# Swaps in a minibinder against thioredoxin

The target was thioredoxin from Actinomycetota.

Target sequence: MGRVAWQALAVREVTDASFQREVLEASEPVIVDFWAPWCGPCRAVEPVLAELERVHAGKVAFAKLNIDENIETASRFSVLSIPTTILFEDGRPQETVIGARPRGHYERAWARWLGAET

Starting minibinder sequence: GMTKKEAEKIVKKAIKEFIKKYGLSKKIEKDAKKILDVLPDEEVLSLEIGHEEIEDGAMLWVFFATEKYEYYAVFMYDKEEKKSELVVLREPR

Here is the predicted structure of the unmutated complex.
Amino acid sequence: MGRVAWQALAVREVTDASFQREVLEASEPVIVDFWAPWCGPCRAVEPVLAELERVHAGKVAFAKLNIDENIETASRFSVLSIPTTILFEDGRPQETVIGARPRGHYERAWARWLGAET
Amino acid sequence: GMTKKEAEKIVKKAIKEFIKKYGLSKKIEKDAKKILDVLPDEEVLSLEIGHEEIEDGAMLWVFFATEKYEYYAVFMYDKEEKKSELVVLREPR
Repeated sequence: MGRVAWQALAVREVTDASFQREVLEASEPVIVDFWAPWCGPCRAVEPVLAELERVHAGKVAFAKLNIDENIETASRFSVLSIPTTILFEDGRPQETVIGARPRGHYERAWARWLGAET
Repeated sequence: GMTKKEAEKIVKKAIKEFIKKYGLSKKIEKDAKKILDVLPDEEVLSLEIGHEEIEDGAMLWVFFATEKYEYYAVFMYDKEEKKSELVVLREPR
């Protein structure tokens, strides 16, 4: 199904200041997209993640973190290249995807958290 | 800015270069040309195009802006699944 209808980007920004509250203490799983404005592939991943969030609404939350502006968090979780996405659950990183990937790759990587929709 | 027709010419050229560079089929090229349907009949104020080989395939992105919106079109070919997909988002400026 191609996307004919236009939609607003749903992925919200988190920062060094908000990460503990918004990601680590969240009651639901949160997938965090580590990115930077200068990284074309990083920006290309964001639309893919936004579509995943829409299709799998209510299963996980999605957020993004600009590594240029939030060095402490990027360092804490050893983000050495971008784009990198990390799924956090119960305050812990659970699944990491390094590099830009097709939608199917993300769905397979996160199937445990996304596959409960019937 | 540029007209829709001028933007279409640039995007068509980029699609051909993408298909050639990564050795993709005419079927995939036909799928990638669906990006052209995203271009509105409005002045295009900016246009950014890039492509990259990824581990499982290749991706092409076409980002552009009009007065009211930013558009993000991302085309991916998945080598493992032998399928392509196009994701399009639009954001208010």

Every structure here was predicted, and every binding outcome was computed from those predicted interfaces rather than measured.

## Trial 1: E48K

Swapping E48K into the binder's first strand reduced predicted binding, so the starting design remained the running best. E48 had formed a salt bridge with the target's R43, whereas lysine found no lasting partner. Binder Y72 picked up a hydrogen bond to R43, but packing against the target's A44, P47 and R101 thinned. Replacing an acid with a positive charge near an arginine probably explained the loss.

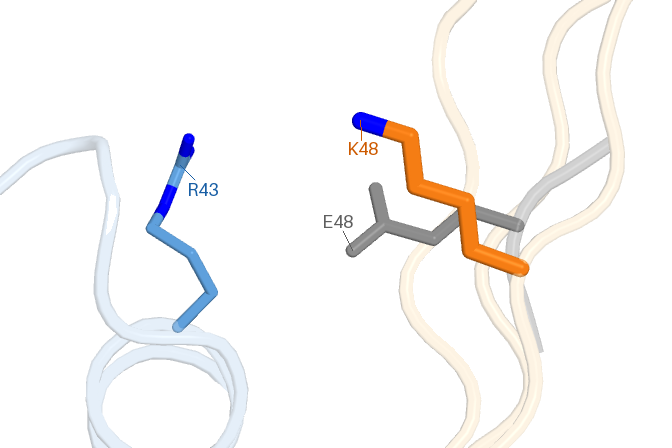
Binder swap E48K beside R43, with the old side chain in gray, the new one in orange and target residues in blue. Throughout, dashed lines are the polar contacts of just the one model drawn; the text follows the consensus of the predictions, so the two can differ.

## Trial 2: R90W

R90W, in the binder's fourth strand, gave a better predicted binder and became the running best. Arginine had packed against the target's W6 and shared a backbone hydrogen bond with Q7. Tryptophan kept both and extended the packing to Q7 and A8. Its broad ring likely covered this N-terminal loop of the target better than a flexible, charged chain could.

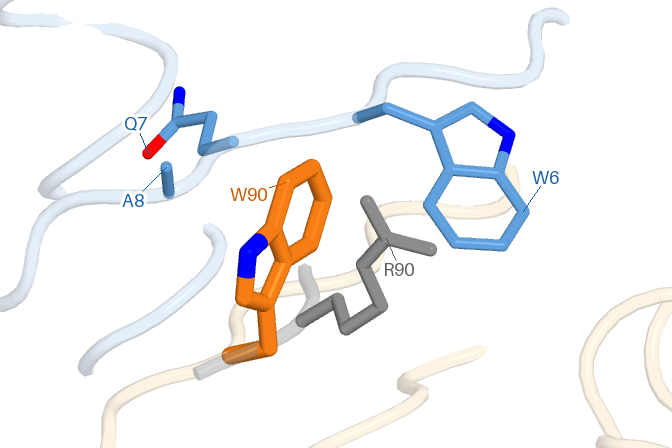
Binder swap R90W with target residues W6, Q7 and A8.

## Trial 3: E55K and E85A

With E55K in a binder loop and E85A in the fourth strand, predicted binding was greatly reduced, and both were dropped. In the running best, E55 had formed a salt bridge with the target's R101, and E85 with its R103. The variant could not be placed reliably on the target, so its contacts were unknown. Removing acids from an arginine-rich patch was a plausible cause, but this trial could not divide the blame.

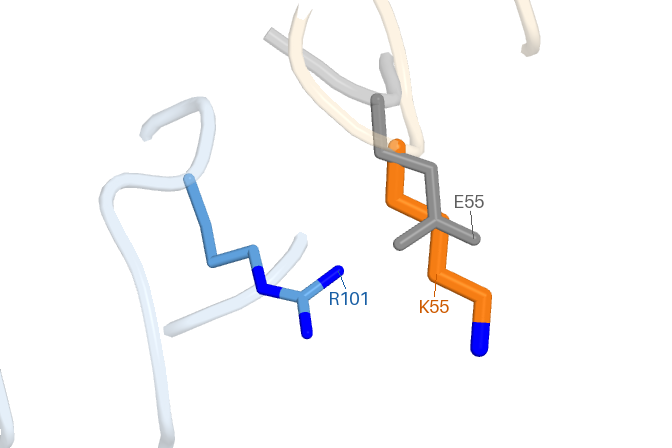
Binder swap E55K with target residue R101.

## Trial 4: E52D and L86K

The pair E52D (first strand) and L86K (fourth strand) underperformed the running best in silico and was not kept. The shorter D52 only grazed the target's P41, against which E52 had packed. L86 had rested on the target's V4 and made backbone hydrogen bonds to R3 and A5, none of which persisted with lysine. The salt bridge from binder E85 to target R103 also went. Lysine may have been a poor neighbor for V4 and the positive R3, though either swap could have contributed.

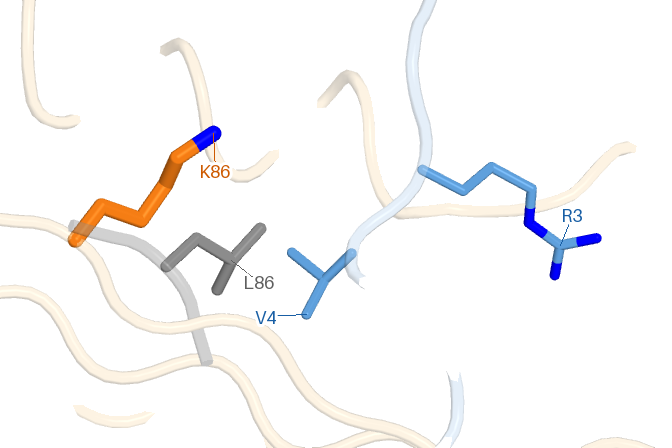
Binder swap L86K with target residues R3 and V4.

## Trial 5: V87I

Predicted binding was essentially unchanged by V87I in the binder's fourth strand, and the running best stood. Valine had packed on P47 and E51 in a target helix, and isoleucine also reached V48, while binder L89 lost touch with target E46. The site evidently had room for a slightly larger hydrophobic group, without a clear net benefit.

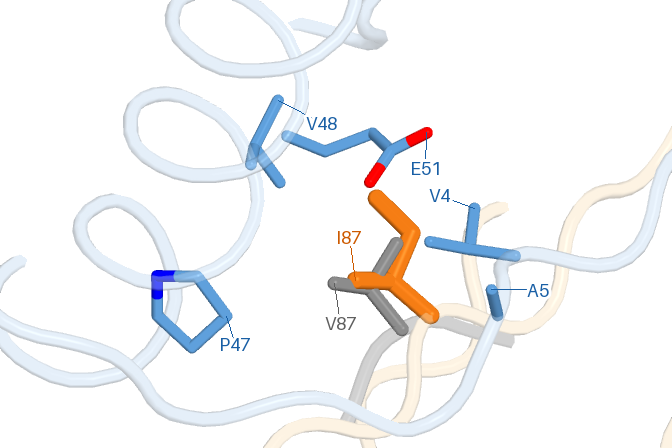
Binder swap V87I with target residues V4, A5, P47, V48 and E51.

## Trial 6: E55K

On its own, the loop swap E55K made a poorer predicted binder and was discarded. Lysine still lay against the target's R101, but the salt bridge gave way to neighboring positive charges. A new bridge from binder E80 to target R108 did not compensate. The drop was smaller than in trial 3, suggesting that E85A had added to the damage there.

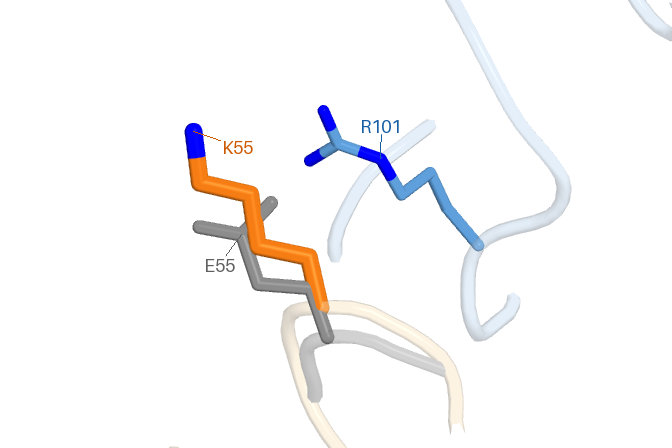
Binder swap E55K with target residue R101.

## Trial 7: D78F and E91Y

Together, D78F (third strand) and E91Y (fourth strand) sharply reduced predicted binding, and neither was carried forward. Binder D78 had packed on the target's P102, while E91 only brushed its A10. No trustworthy arrangement of the complex emerged for the variant. D78's closer involvement made it the likelier culprit, perhaps because a phenyl ring did not fit there, but the swaps were not separated.

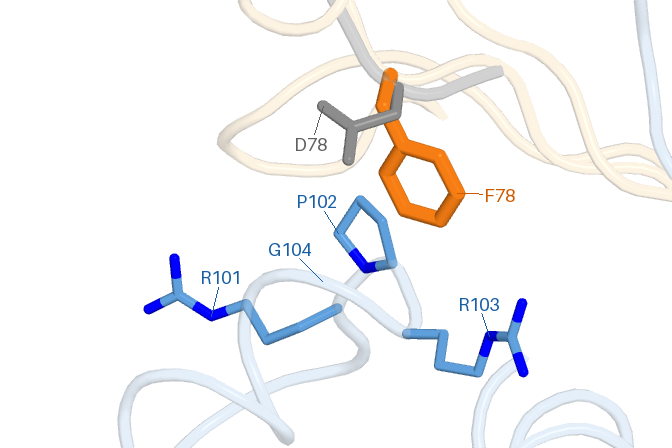
Binder swap D78F, with the variant laid onto the earlier design's pose, near target residues R101, P102, R103 and G104.

## Trial 8: S84G

The fourth-strand swap S84G underperformed in silico, leaving the running best in place. Serine had only skimmed the target's M1, G2 and R3, and glycine kept no steady contact. Such faint contacts hardly explained the result. Glycine generally favors strands poorly, so it may have loosened this part of the binder.

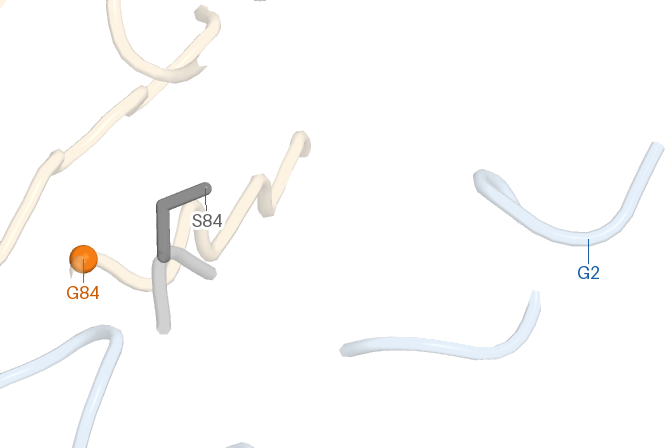
Binder swap S84G with target residue G2.

## Trial 9: E52D and D78E

Combining E52D in the first strand with D78E in the third produced a much poorer predicted binder, which was set aside. D52 still packed on the target's P41, and E78 kept its contact with P102 while adding a salt bridge to R108. However, the binder shifted on the target: its D56 lost both the R101 salt bridge and the P102 packing, and its I54 left R101. The new charge pair may have come at the cost of a better overall fit, although neither swap was isolated here.

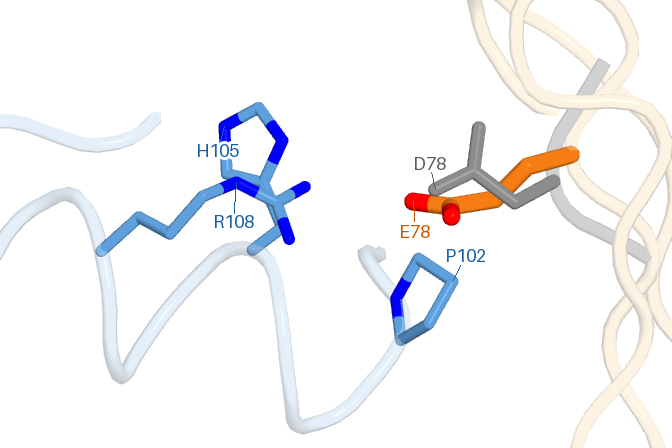
Binder swap D78E, with the old binder laid onto the new pose, near target residues P102, H105 and R108.

## Trial 10: K27L and E85W

K27L, in the binder's second helix, and E85W, in its fourth strand, underperformed the running best by a wide margin in silico and were dropped. K27 had made only glancing contact with the target's M1. E85 had bridged to the target's R103, despite lying near the like-charged E51. Neither replacement held a steady contact, the binder moved, and its V88 came off the target's W6. As in trial 3, losing the acid at 85 was a plausible but unproven cause.

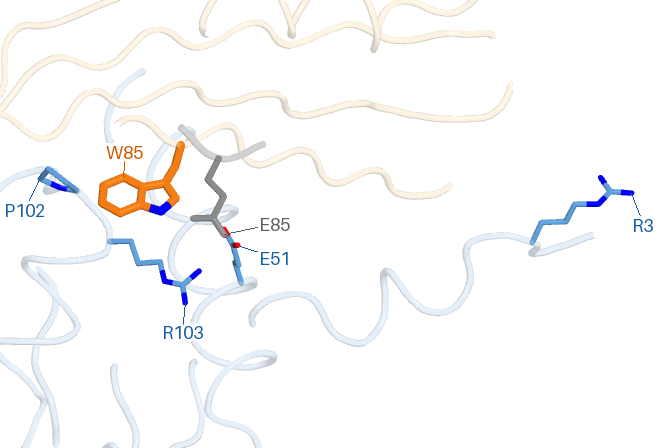
Binder swap E85W with target residues R3, E51, P102 and R103.

## Trial 11: D78L

Predicted binding fell steeply with the single third-strand swap D78L, so it was not kept. Aspartate had sat against the target's P102, and with leucine the complex had no dependable placement. This showed that a change at binder position 78 was enough for a large loss. Leucine, phenylalanine and glutamate are all bigger than aspartate, and glutamate keeps the charge, so the site seemed to need a short side chain, probably a polar one.

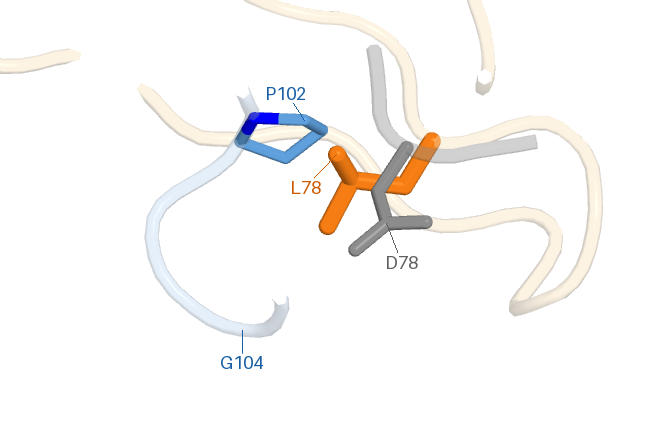
Binder swap D78L, with the variant laid onto the earlier design's pose, near target residues P102 and G104.

## Trial 12: E55W and V88L

A variant carrying E55W in the loop and V88L in the fourth strand was a poorer predicted binder, and the running best was retained. W55 packed on the target's R101 but could not form the salt bridge. L88 spread from the target's W6 onto V4 and A5, keeping the backbone hydrogen bond to Q7 but losing the one to A5. Other binder residues gained contacts with W6 and L9, to no net advantage. The loss fitted trial 6's evidence for an acid at 55, though V88L may have shared responsibility.

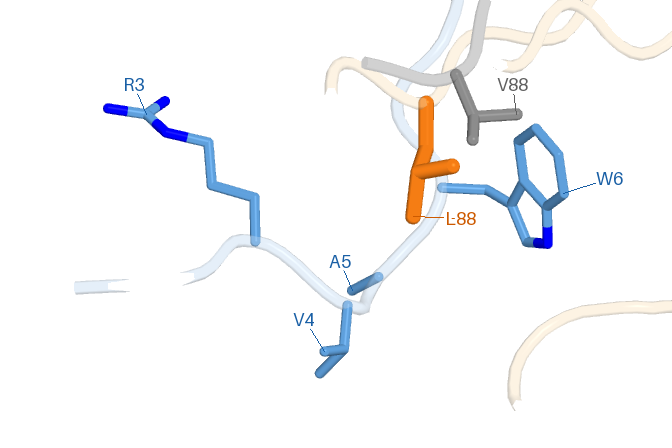
Binder swap V88L with target residues R3, V4, A5 and W6.

## Trial 13: V87Y

The fourth-strand swap V87Y improved predicted binding, and this design took over as the running best. Tyrosine kept valine's packing on the target's P47 and E51 and added V48, while binder E85 no longer sat close to the like-charged E51. Isoleucine had made the same changes without a gain, so the contacts alone did not explain the difference. A flat ring with a polar tip may have suited this partly hydrophobic, partly charged helix surface better.

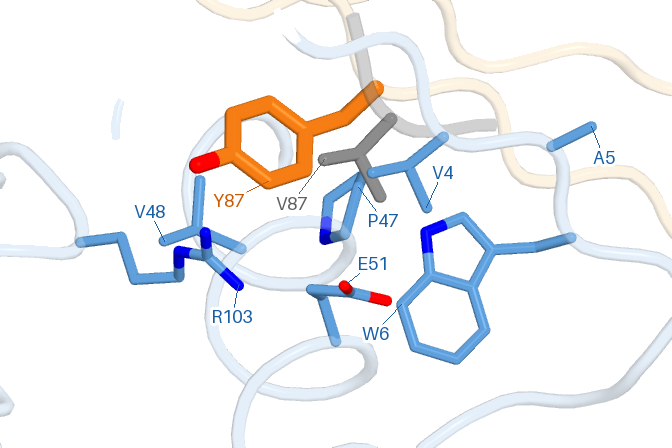
Binder swap V87Y with target residues V4, A5, W6, P47, V48, E51 and R103.

## Trial 14: L86M

L86M, in the fourth strand, left predicted binding about the same and was not adopted. In the current running best, L86 only grazed the target's G2, R3 and V4, and methionine grazed V4 alone. Binder E85 traded its salt bridge with target R103 for a hydrogen bond to that residue's backbone. Exchanging similar hydrophobic side chains at so loose a contact apparently mattered little.

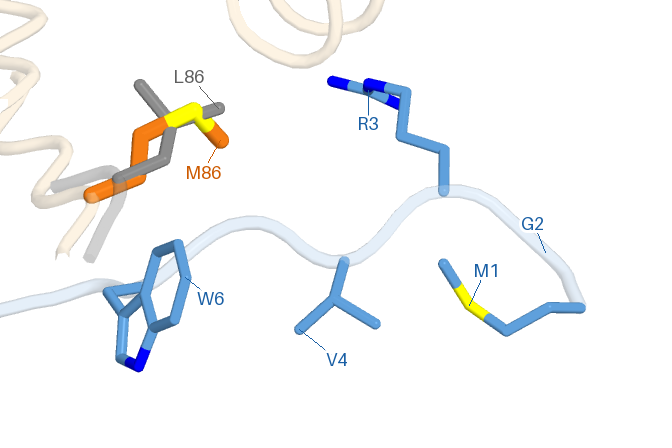
Binder swap L86M with target residues M1, G2, R3, V4 and W6.

## Trial 15: I19V

With I19V in the binder's first helix, predicted binding was effectively unchanged, and the running best stayed. Neither isoleucine nor valine made steady contact with the target. Trimming a methyl group away from the interface seemed to be tolerated.

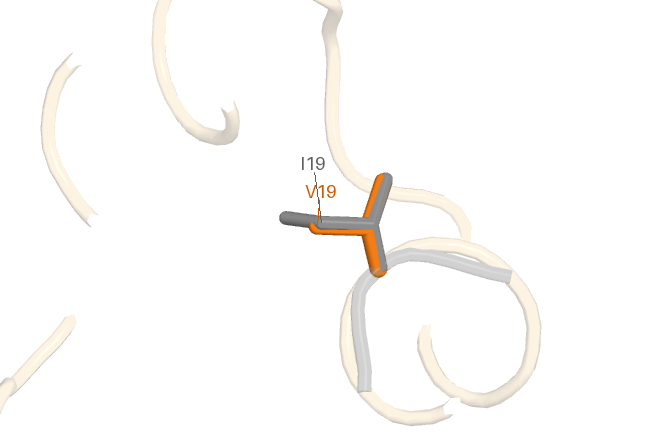
Binder swap I19V, with no target residue close enough to be drawn.

## Trial 16: E53L and I54L

The adjacent first-strand swaps E53L and I54L outperformed the running best in silico, and both were carried forward. Binder position 53 had no steady target contact before or after. I54 had packed on the target's A100, R101 and P102, whereas L54 kept only A100 and R101. The contacts therefore did not account for the gain. Leucine's different branching at 54, or a more hydrophobic strand at 53, may have helped, but neither swap could be credited alone.

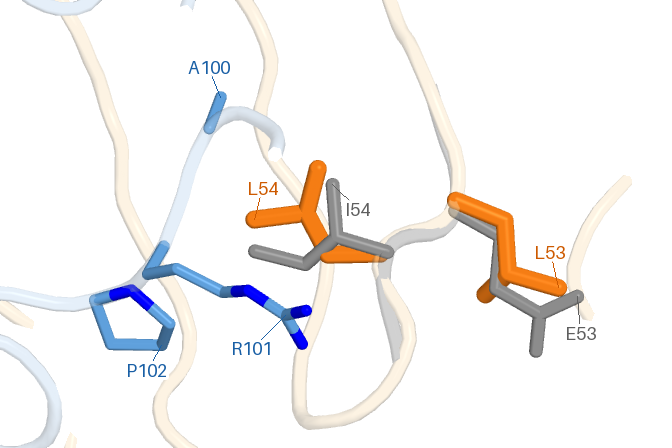
Binder swaps I54L and E53L with target residues A100, R101 and P102.

## Trial 17: E52D

Tested alone, the first-strand swap E52D performed on a par with the running best in silico and was not kept. The shorter acid reduced packing on the target's P41 to a light touch, at no evident cost. This pointed toward L86K and D78E as the main liabilities in trials 4 and 9, although those trials had used an earlier background.

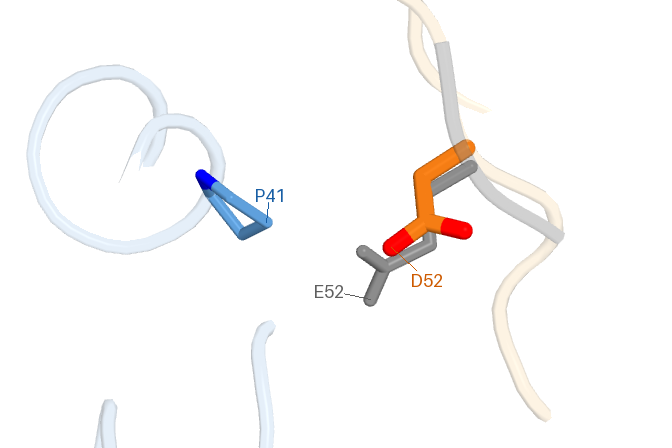
Binder swap E52D with target residue P41.

## Trial 18: D56E

The loop swap D56E made no clear difference to predicted binding, so the running best stood. Glutamate preserved aspartate's salt bridge to the target's R101, its packing on P102 and its hydrogen bond to H105. It also packed on H105, and binder L54 regained P102. Either acid seemed able to supply the interactions that mattered here.

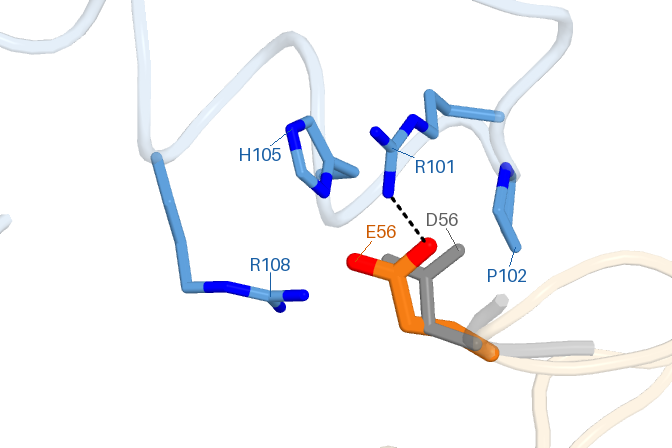
Binder swap D56E with target residues R101, P102, H105 and R108.

## The final design

The overall best came from trial 16 and carried E53L, I54L, V87Y and R90W. It was a far better predicted binder than the starting design, with a confidently modelled interface.

Final minibinder sequence: GMTKKEAEKIVKKAIKEFIKKYGLSKKIEKDAKKILDVLPDEEVLSLEIGHELLEDGAMLWVFFATEKYEYYAVFMYDKEEKKSELYVLWEPR

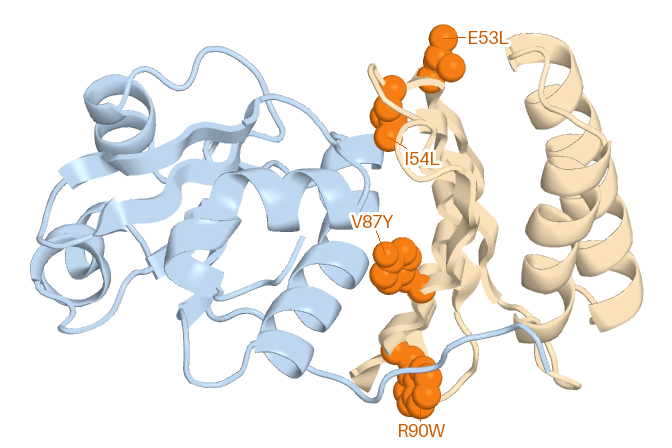
The whole final complex, with the target in pale blue, the binder in pale orange and side chains that differ from the start as orange spheres.

## What the predictions favored for this target

The predictions favored a binder sheet that laid hydrophobic side chains across the target's G40–E51 stretch. Binder M59, W61, F63, V74 and L89 provided much of that surface, though they were never swapped. Aromatic rings at two fourth-strand positions each improved predicted binding: Y87 on the target's P47, V48 and E51, and W90 on its W6 and Q7. Leucines at binder positions 53 and 54 helped as a pair, with L54 and the untested M76 packing on the target's loop around R101.

The target's arginines called for acids. Binder E48 facing R43 and E55 facing R101 had the clearest support, and position 56 accepted either aspartate or glutamate. E81 bridged to R108 but went untested, and the case for keeping E85 near R103 rested on paired swaps. Beside the target's P102, the predictions favored the short D78.

The changes to avoid were lysine at binder positions 48, 55 and probably 86, larger side chains at 78, and glycine at 84. Extra contacts alone did not ensure better predicted binding, particularly when the binder shifted and gave up existing ones.